Engineer: The surface this antibody Fv covers takes in a helix, neighbouring strands and loops of the bacterial UPF0150 protein ssr1258.
Target sequence: MNKQEFYVLIERDEDGIYIGEVPQLKACYSQGETIDELMQNIREVIELCLEEIELESTSEFIGIQKVVV
Starting design: VH: EVQLVQSGAEVKKPGESLKISCKASGYTFTSHLMGWVRQMPGKGLEWMGIINPKRDVIRYSPSFQGQVTISADKSISTAYLQWSSLKASDTAMYYCARVEIEHRALDYWGQGTLVTVSS VL: DIQMTQSPSSLSASVGDRVTITCQASQDIRKNLNWYQQKPGKAPKLLIYDASSLFTGVPSRFSGSGSGTDFTLTISSLQPEDIATYYCQQGFQLTQFTFGQGTKVEIK

Co-folded model of the target and the binder:
């Protein structure tokens, strides 16, 4: 099987904690005091949340685009 | 019907090894995560760690890293908790619990395994 | 890690009373708060998930509310079979679940 790529949507809360969410996976989110810590933590959560790669996949995730109005 | 049946009570001496089991039935074992919870006598619930039995991915609570081993045998729908060398402070009730990933809740629990470690 | 503080540690109430137990998280956990009931000598059972949703088979006298850091479990009319210790648990951090210290409920 090929490697899978995941996107992490990152926000910073009022206390300065970074919160990351992976839109491609159900209930896949974590936090860290730094972006580096968040990325380490979210990788572990991804590994726990991964389902069988052979399962029928949903739509392909292409990316995230910012729009200014 | 989801059921988690744990191995029976154990009486051990310090320094002995132990492996307790949690056999799942009533669902596809690899479709959910499995967690372990300790309850020391008269105390509250403590999270120990979690396993994804499909992928053999294991994560421990920091307090239990290096203290226990979590594993699973998906061919017999069974999760395990193991000590290489028991201490008197390991005396407790140990529960397995199924983790429902969407709500991150422990929706079904085993009946518990009492481990007593004394000289 | 995320600390969960329950209040009170214990309470004693009469059959039919409304009982309220609170749980406070050390940080915003959205609605990722679950409640468990542990009767003496038994394994815990899930009561409430996502702060307010009743798990299968749980009597309707149990309800949950809250979001963010402050959560409440309510028993609208206490029954003798509700004697138990109640625990909250945050699910916000999957690899490091934490439980409140427990609230012991007894009948007067």
């Amino acid at each position: 099987m090929n490697k899978q790529e995941f996107y992490v949507l990152i926000e910073r809360d009022e206390d300065g904690i970074y919160i990351g969410e992976v839109p491609q996976l159900k209930a896949c989110y974590s936090q860290g005091e730094t972006i580096d810590e968040l990325m380490q933590n979210i990788r572990e959560v991804i590994e726990l949340c991964l389902e069988e790669i052979e399962l029928e996949s949903t739509s392909e995730f292409i990316g995230i685009q910012k729009v200014v109005v | 019907e989801v059921q988690l049946v744990q191995s029976g009570a154990e009486v051990k001496k310090p320094g002995e090894s132990l492996k307790i089991s949690c056999k799942a039935s009533g669902y596809t074992f690899t479709s959910h995560l499995m967690g372990w919870v300790r309850q020391m006598p008269g105390k509250g619930l403590e999270w120990m760690g979690i396993i994804n039995p499909k992928r053999d991915v294991i994560r421990y609570s920091p307090s239990f890293q290096g203290q226990v081993t979590i594993s699973a045998d998906k061919s017999i729908s069974t999760a395990y908790l193991q000590w290489s060398s028991l201490k008197a402070s390991d005396t407790a009730m140990y529960y397995c619990a199924r983790v429902e990933i969407e709500h991150r809740a422990l929706d079904y629990w085993g009946q518990g395994t009492l481990v007593t470690v004394s000289s | 890690d995320i600390q969960m503080t329950q209040s009170p540690s214990s309470l004693s109430a009469s059959v039919g009373d409304r009982v309220t137990i609170t749980c406070q998280a050390s940080q915003d956990i959205r609605k990722n708060l679950n409640w468990y009931q542990q009767k003496p000598g038994k394994a815990p059972k899930l009561l409430i998930y996502d702060a307010s949703s009743l798990f299968t088979g749980v009597p309707s006298r149990f309800s949950g509310s809250g979001s963010g850091t402050d959560f409440t479990l309510t028993i609208s009319s206490l029954q003798p079979e509700d004697i138990a210790t109640y625990y909250c648990q945050q699910g916000f951090q999957l690899t490091q679940f934490t439980f409140g210290q427990g609230t012991k409920v007894e009948i007067k």
How should I read the results?

Analyst: Every structure, gain, loss and tie is computed, not measured. Binder residues carry HC or LC for heavy or light chain, numbered sequentially along each. Residues without a prefix are the target's.

Engineer: Assess whether HC L33Y, N52G and E102L together are likely to gain or lose predicted affinity.

Analyst: Likely to lose it. In the starting design, HC Leu33 grazes Leu48, HC Asn52 hydrogen-bonds to the Leu48 backbone, and HC Glu102 forms a salt bridge with Lys26. Glycine and leucine cannot supply those polar links, which may matter, but the candidate has no reliable pose to inspect.

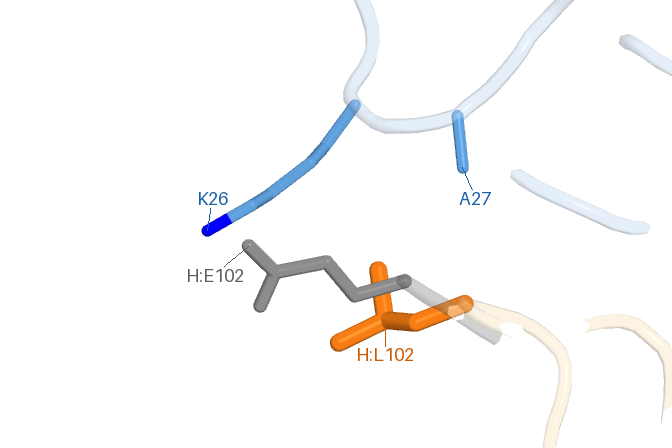
HC E102L is shown with Lys26 and Ala27, with the old side chain gray, the new one orange and target residues blue. The close-ups each come from a single predicted structure, whose polar contacts are dashed; a bond that most other predictions lack is treated as absent in the text.

Engineer: Do HC K54Q, LC G91L and LC L94F favour binding or disfavour it?

Analyst: Neither, the prediction suggests. LC Phe94 extends leucine's contact with Leu48 to Val45 and Cys49, while LC Leu91 finds no lasting partner. Neutral HC Gln54 gives up the Glu52 salt bridge, and the HC Arg59 bridge to Glu44 and HC Ile101 contact with Cys49 also go. Gains and losses may cancel. The starting design remains the current lead.

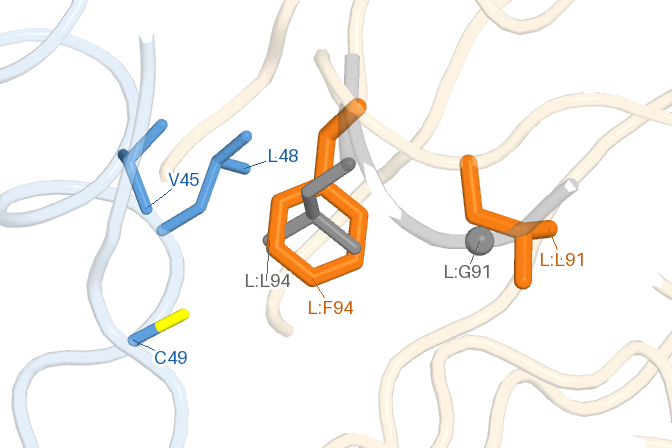
LC L94F and G91L are shown with Val45, Leu48 and Cys49.

Engineer: Relative to the current lead, would HC V57I and LC L94G be expected to raise or lower binding?

Analyst: They are predicted to lower it. HC Val57 rests against Glu47 and Leu48, and LC Leu94 against Leu48. Isoleucine adds bulk and glycine removes a hydrophobic side chain, so either could upset the fit to the helix. The new placement is too uncertain to tell.

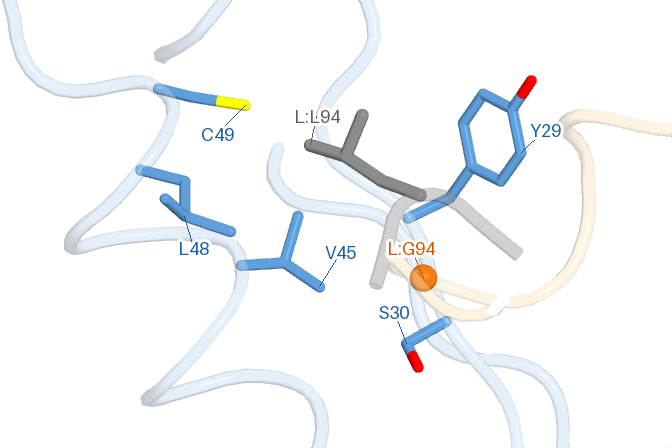
LC L94G, overlaid on the earlier design's pose, is shown with Tyr29, Ser30, Val45, Leu48 and Cys49.

Engineer: Is the candidate with HC R104F and LC N32D predicted to be a stronger binder?

Analyst: No, it is predicted to be weaker, with no dependable pose. HC Arg104 hydrogen-bonds to the Ala27 backbone and lies against Tyr29, to which LC Asn32 hydrogen-bonds. Phenylalanine's ring cannot donate that backbone bond, and aspartate brings negative charge toward an acidic target. Either could contribute.

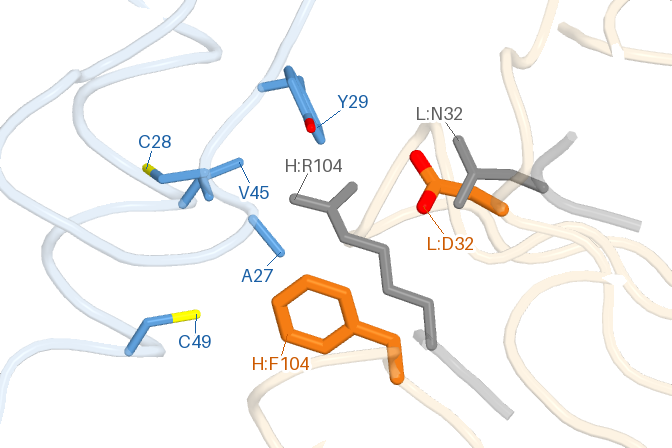
HC R104F and LC N32D are shown with Ala27, Cys28, Tyr29, Val45 and Cys49.

Engineer: Are LC Q93E and T95K likely to gain or lose predicted affinity?

Analyst: Likely to gain, by a large margin. LC Gln93 only brushes Gln31, whereas glutamate hydrogen-bonds to Ser30 and Gln31. LC Thr95 hardly reaches Leu48, whereas the longer lysine lies along Asn41, Glu44 and Val45, hydrogen-bonding to Asn41 and pairing its charge with Glu44. Both swaps plausibly help. Elsewhere, LC Arg30 settles against Ile19, and LC Asp28 comes near the like-charged Asp13. This becomes the current lead.

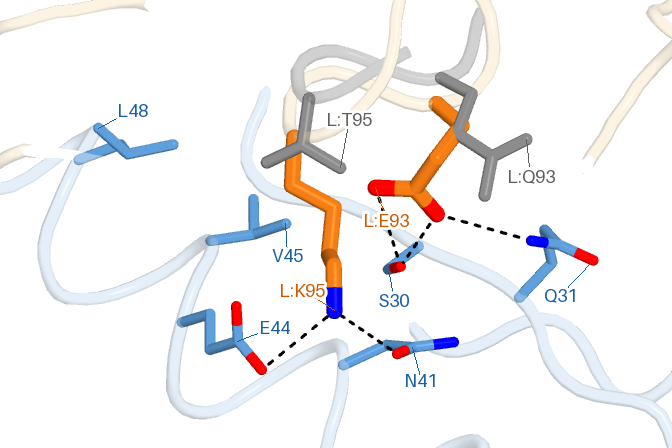
LC T95K and Q93E are shown with Ser30, Gln31, Asn41, Glu44, Val45 and Leu48.

Engineer: Do HC R55Y, R59K and R104Y favour binding or disfavour it?

Analyst: They strongly disfavour it in the prediction. HC Arg55 leans on Leu50, HC Arg59 bridges to Glu44 and Glu47, and HC Arg104 bonds to the backbone at Ala27 and Tyr29. Neither lysine nor tyrosine reproduces arginine's broad hydrogen-bonding tip, but with no trustworthy pose, no single swap can be blamed.

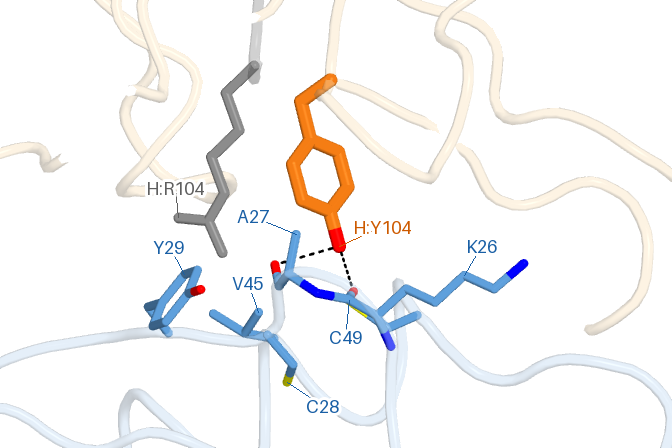
HC R104Y is shown with Lys26, Ala27, Cys28, Tyr29, Val45 and Cys49.

Engineer: Would HC R55W and LC D28S be expected to raise or lower binding?

Analyst: Raise it, most likely. HC Trp55 lies against Leu50, as arginine does. LC Ser28 only skims Asp13 and Asp15, but it removes a negative charge beside Asp13. Relieved repulsion is a plausible reason, though the swaps are not separated. Both enter the current lead.

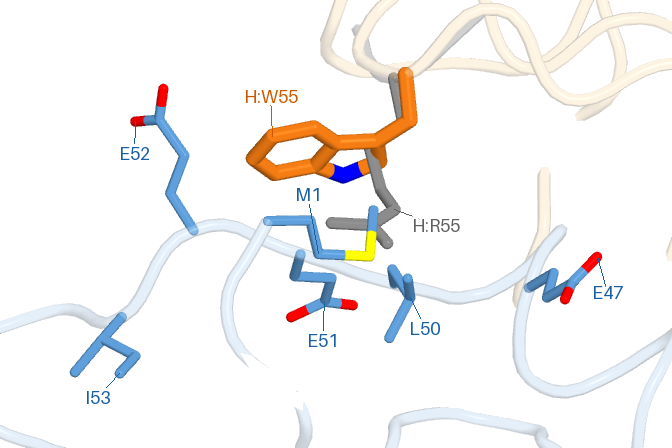
HC R55W is shown with Met1, Glu47, Leu50, Glu51, Glu52 and Ile53.

Engineer: Is the candidate with HC I50M, HC W55F and LC E93Q expected to be a stronger binder?

Analyst: No, it is predicted to be far weaker. HC Met50 keeps the Leu48 contact, HC Phe55 adds Met1 and Glu51 to Leu50, and HC Ile101 meets Cys49. However, LC Gln93 loses the hydrogen bonds to Ser30 and Gln31, and LC Lys95 no longer rests on Asn41. Those losses may outweigh the extra packing.

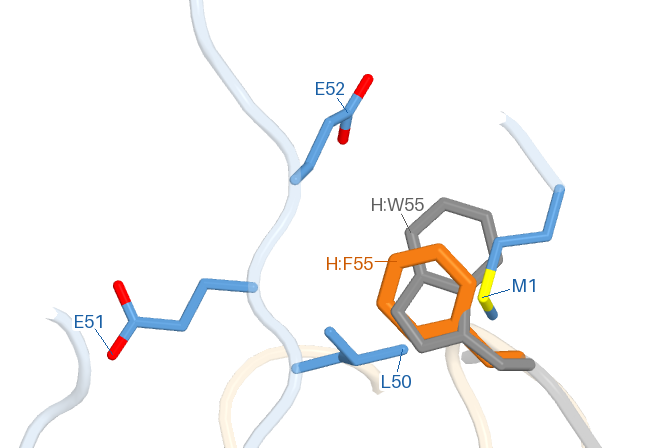
HC W55F is shown with Met1, Leu50, Glu51 and Glu52.

Engineer: Assess whether HC W55V, HC E102F and LC N32M are likely to gain or lose computed affinity.

Analyst: Likely to lose it. The short HC Val55 lets go of Leu50, and LC Met32 replaces a hydrogen bond to Tyr29 with simple packing. HC Lys54 meets Glu51 but loses its Glu52 salt bridge. HC Phe102 sits against Lys26 and Ala27, which glutamate now only grazes, but that apparently does not compensate.

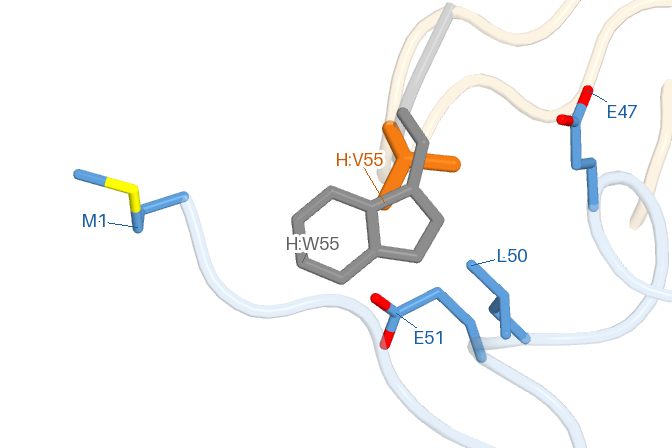
HC W55V is shown with Met1, Glu47, Leu50 and Glu51.

Engineer: Do HC K54P and I101R favour binding or disfavour it?

Analyst: They are predicted to disfavour it strongly. In the current lead, HC Lys54 pairs with Glu52 and HC Ile101 rests on Lys26. Proline removes a charge and constrains the loop, while arginine adds charge and length. No clear pose emerges, so the cause stays open.

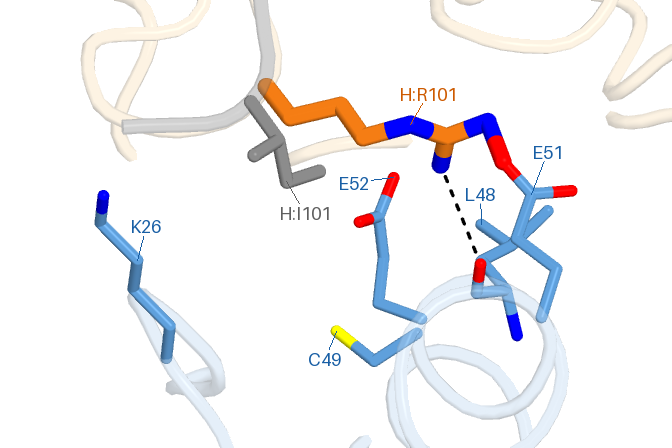
HC I101R is shown with Lys26, Leu48, Cys49, Glu51 and Glu52.

Engineer: Would HC K54L and R104E be expected to raise or lower binding?

Analyst: Lower it sharply, most likely, and the pose is unresolved. Leucine cannot keep the Glu52 salt bridge. Glutamate cannot donate the hydrogen bonds HC Arg104 makes to the Ala27 and Tyr29 backbone, and it may be repelled by carbonyl oxygens there.

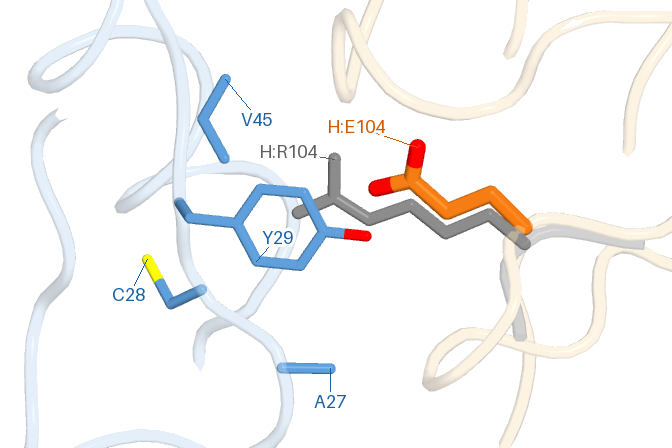
HC R104E, overlaid on the earlier design's pose, is shown with Ala27, Cys28, Tyr29 and Val45.

Engineer: Is the candidate with HC K54G, LC S28F and LC L94V modelled as a stronger binder?

Analyst: No, weaker by prediction. HC Gly54 forfeits the Glu52 salt bridge, and LC Phe28 engages Asp13 and Asp15 no more than serine does. The shorter LC Val94 keeps Val45 but loses Leu48. LC Glu93 also loses its bond to Gln31 and LC Lys95 its contact with Val45, suggesting the whole loop sits less snugly.

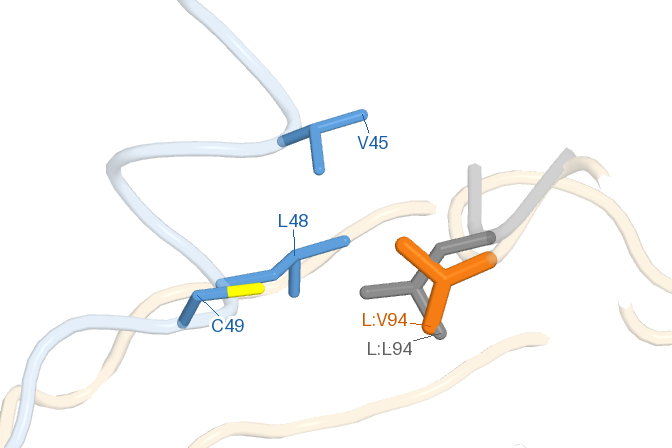
LC L94V is shown with Val45, Leu48 and Cys49.

Engineer: Are HC K54P, W55R and I101R likely to gain or lose predicted affinity?

Analyst: Likely to gain, and this becomes the current lead. HC Pro54 trades the salt bridge for packing against Glu51 and Glu52. HC Arg101 leaves Lys26, lies against Glu51 and hydrogen-bonds to the Leu48 backbone, plausibly suiting the exposed carbonyls at the helix end. HC Asn52 gains a bond to the Glu47 backbone and packing on Leu48, while LC Lys95 slips off Val45.

Only HC W55R separates this from the earlier candidate with HC K54P and I101R, so arginine at that position matters in this combination. Both it and tryptophan touch Leu50, so the contacts do not explain why.

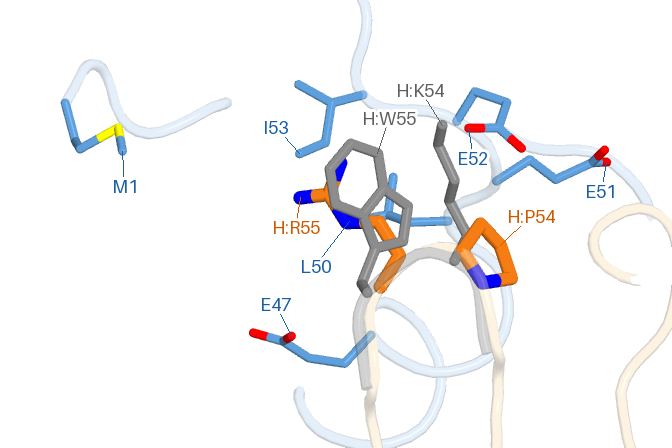
HC W55R and K54P are shown with Met1, Glu47, Leu50, Glu51, Glu52 and Ile53.

Engineer: Do HC L33I and LC N32Y favour binding or disfavour it?

Analyst: They are expected to disfavour it heavily. HC Leu33 now sits against Leu48, which the differently branched isoleucine scarcely reaches. LC Tyr32 touches Tyr29 but lacks asparagine's hydrogen bond. Precise shape and polar pairing may both count here.

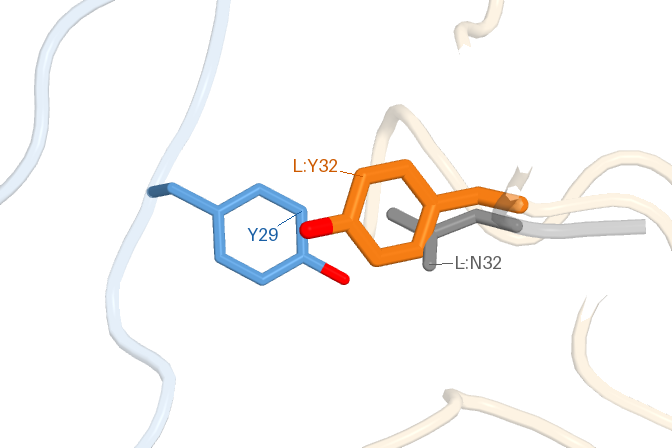
LC N32Y is shown with Tyr29.

Engineer: Would HC R101K and LC L94T be expected to raise or lower binding?

Analyst: Lower it greatly, most likely. HC Lys101 keeps the charge but loses the Leu48 backbone bond and firm contact with Glu51. The small, polar LC Thr94 only brushes Val45 and Leu48. LC Glu93 loses its Gln31 bond, although LC Asn32 gains packing on Tyr29. Charge alone seems insufficient to preserve the fit.

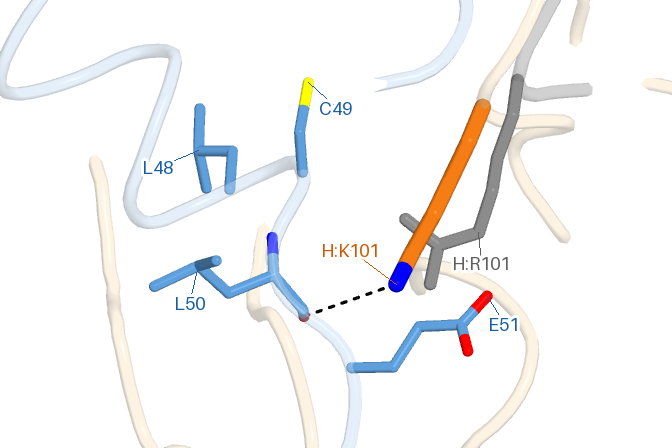
HC R101K is shown with Leu48, Cys49, Leu50 and Glu51.

Engineer: Is the candidate with HC R101I and LC R30Y expected to be a stronger binder?

Analyst: No, it is predicted to be much weaker. HC Ile101 merely skims Ala27 and Cys49, giving up Leu48 and Glu51, and HC Pro54 also leaves Glu51. LC Tyr30 hydrogen-bonds to Asp13 but loses arginine's Glu11 salt bridge and Ile19 packing. Both ends of the interface appear to loosen.

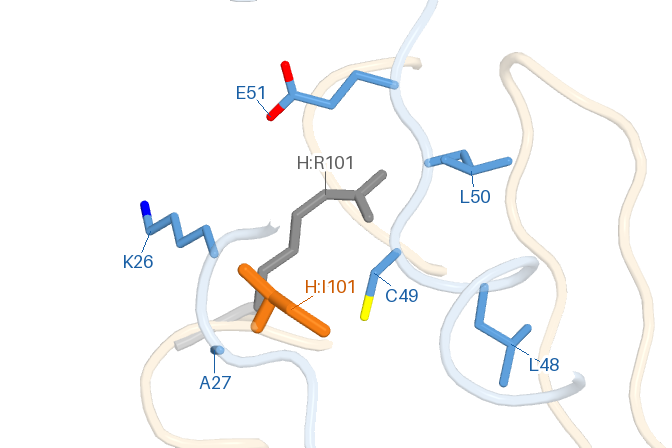
HC R101I is shown with Lys26, Ala27, Leu48, Cys49, Leu50 and Glu51.

Engineer: Which design comes out best overall?

Analyst: The current lead, carrying HC K54P and I101R with LC D28S, Q93E and T95K. HC Arg55 is back as it began. The design has a confidently modelled interface and is predicted to bind far better than the start.
Final design: VH: EVQLVQSGAEVKKPGESLKISCKASGYTFTSHLMGWVRQMPGKGLEWMGIINPPRDVIRYSPSFQGQVTISADKSISTAYLQWSSLKASDTAMYYCARVEREHRALDYWGQGTLVTVSS VL: DIQMTQSPSSLSASVGDRVTITCQASQSIRKNLNWYQQKPGKAPKLLIYDASSLFTGVPSRFSGSGSGTDFTLTISSLQPEDIATYYCQQGFELKQFTFGQGTKVEIK

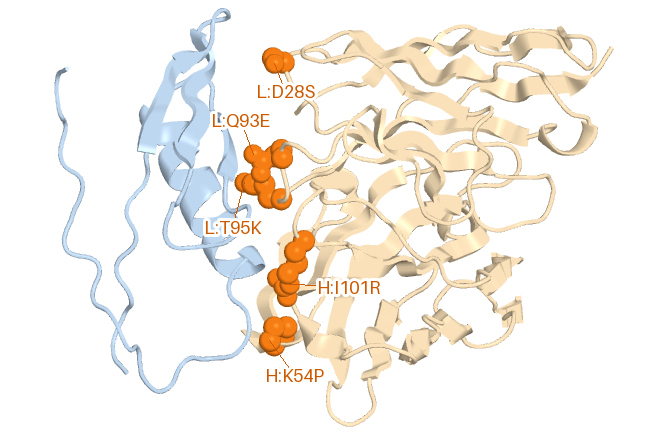
The whole final complex is shown with the target pale blue, the binder pale orange and side chains that differ from the start as orange spheres.

Engineer: What does this target want from a binder?

Analyst: The predictions favour a hydrophobic centre ringed by polar partners, though grouped swaps leave most individual contributions uncertain. HC Leu33, HC Ile50, HC Val57 and LC Leu94 surround Leu48. HC Asn52 and HC Arg101 hydrogen-bond to backbone at the helix end, with HC Pro54 and HC Arg55 packed alongside. HC Arg104 bonds to backbone at Ala27 and Tyr29.

They also favour positive side chains at HC 59 and LC 95 for Glu44, and at LC 30 for Glu11. LC Asn32 supplies a hydrogen bond to Tyr29, and LC Glu93 bonds to Ser30 and Gln31.

They suggest avoiding negative charge at LC 28, a smaller side chain at LC 94, tryptophan at HC 55 alongside HC Pro54 and HC Arg101, and swaps that sacrifice hydrogen bonds for bulk.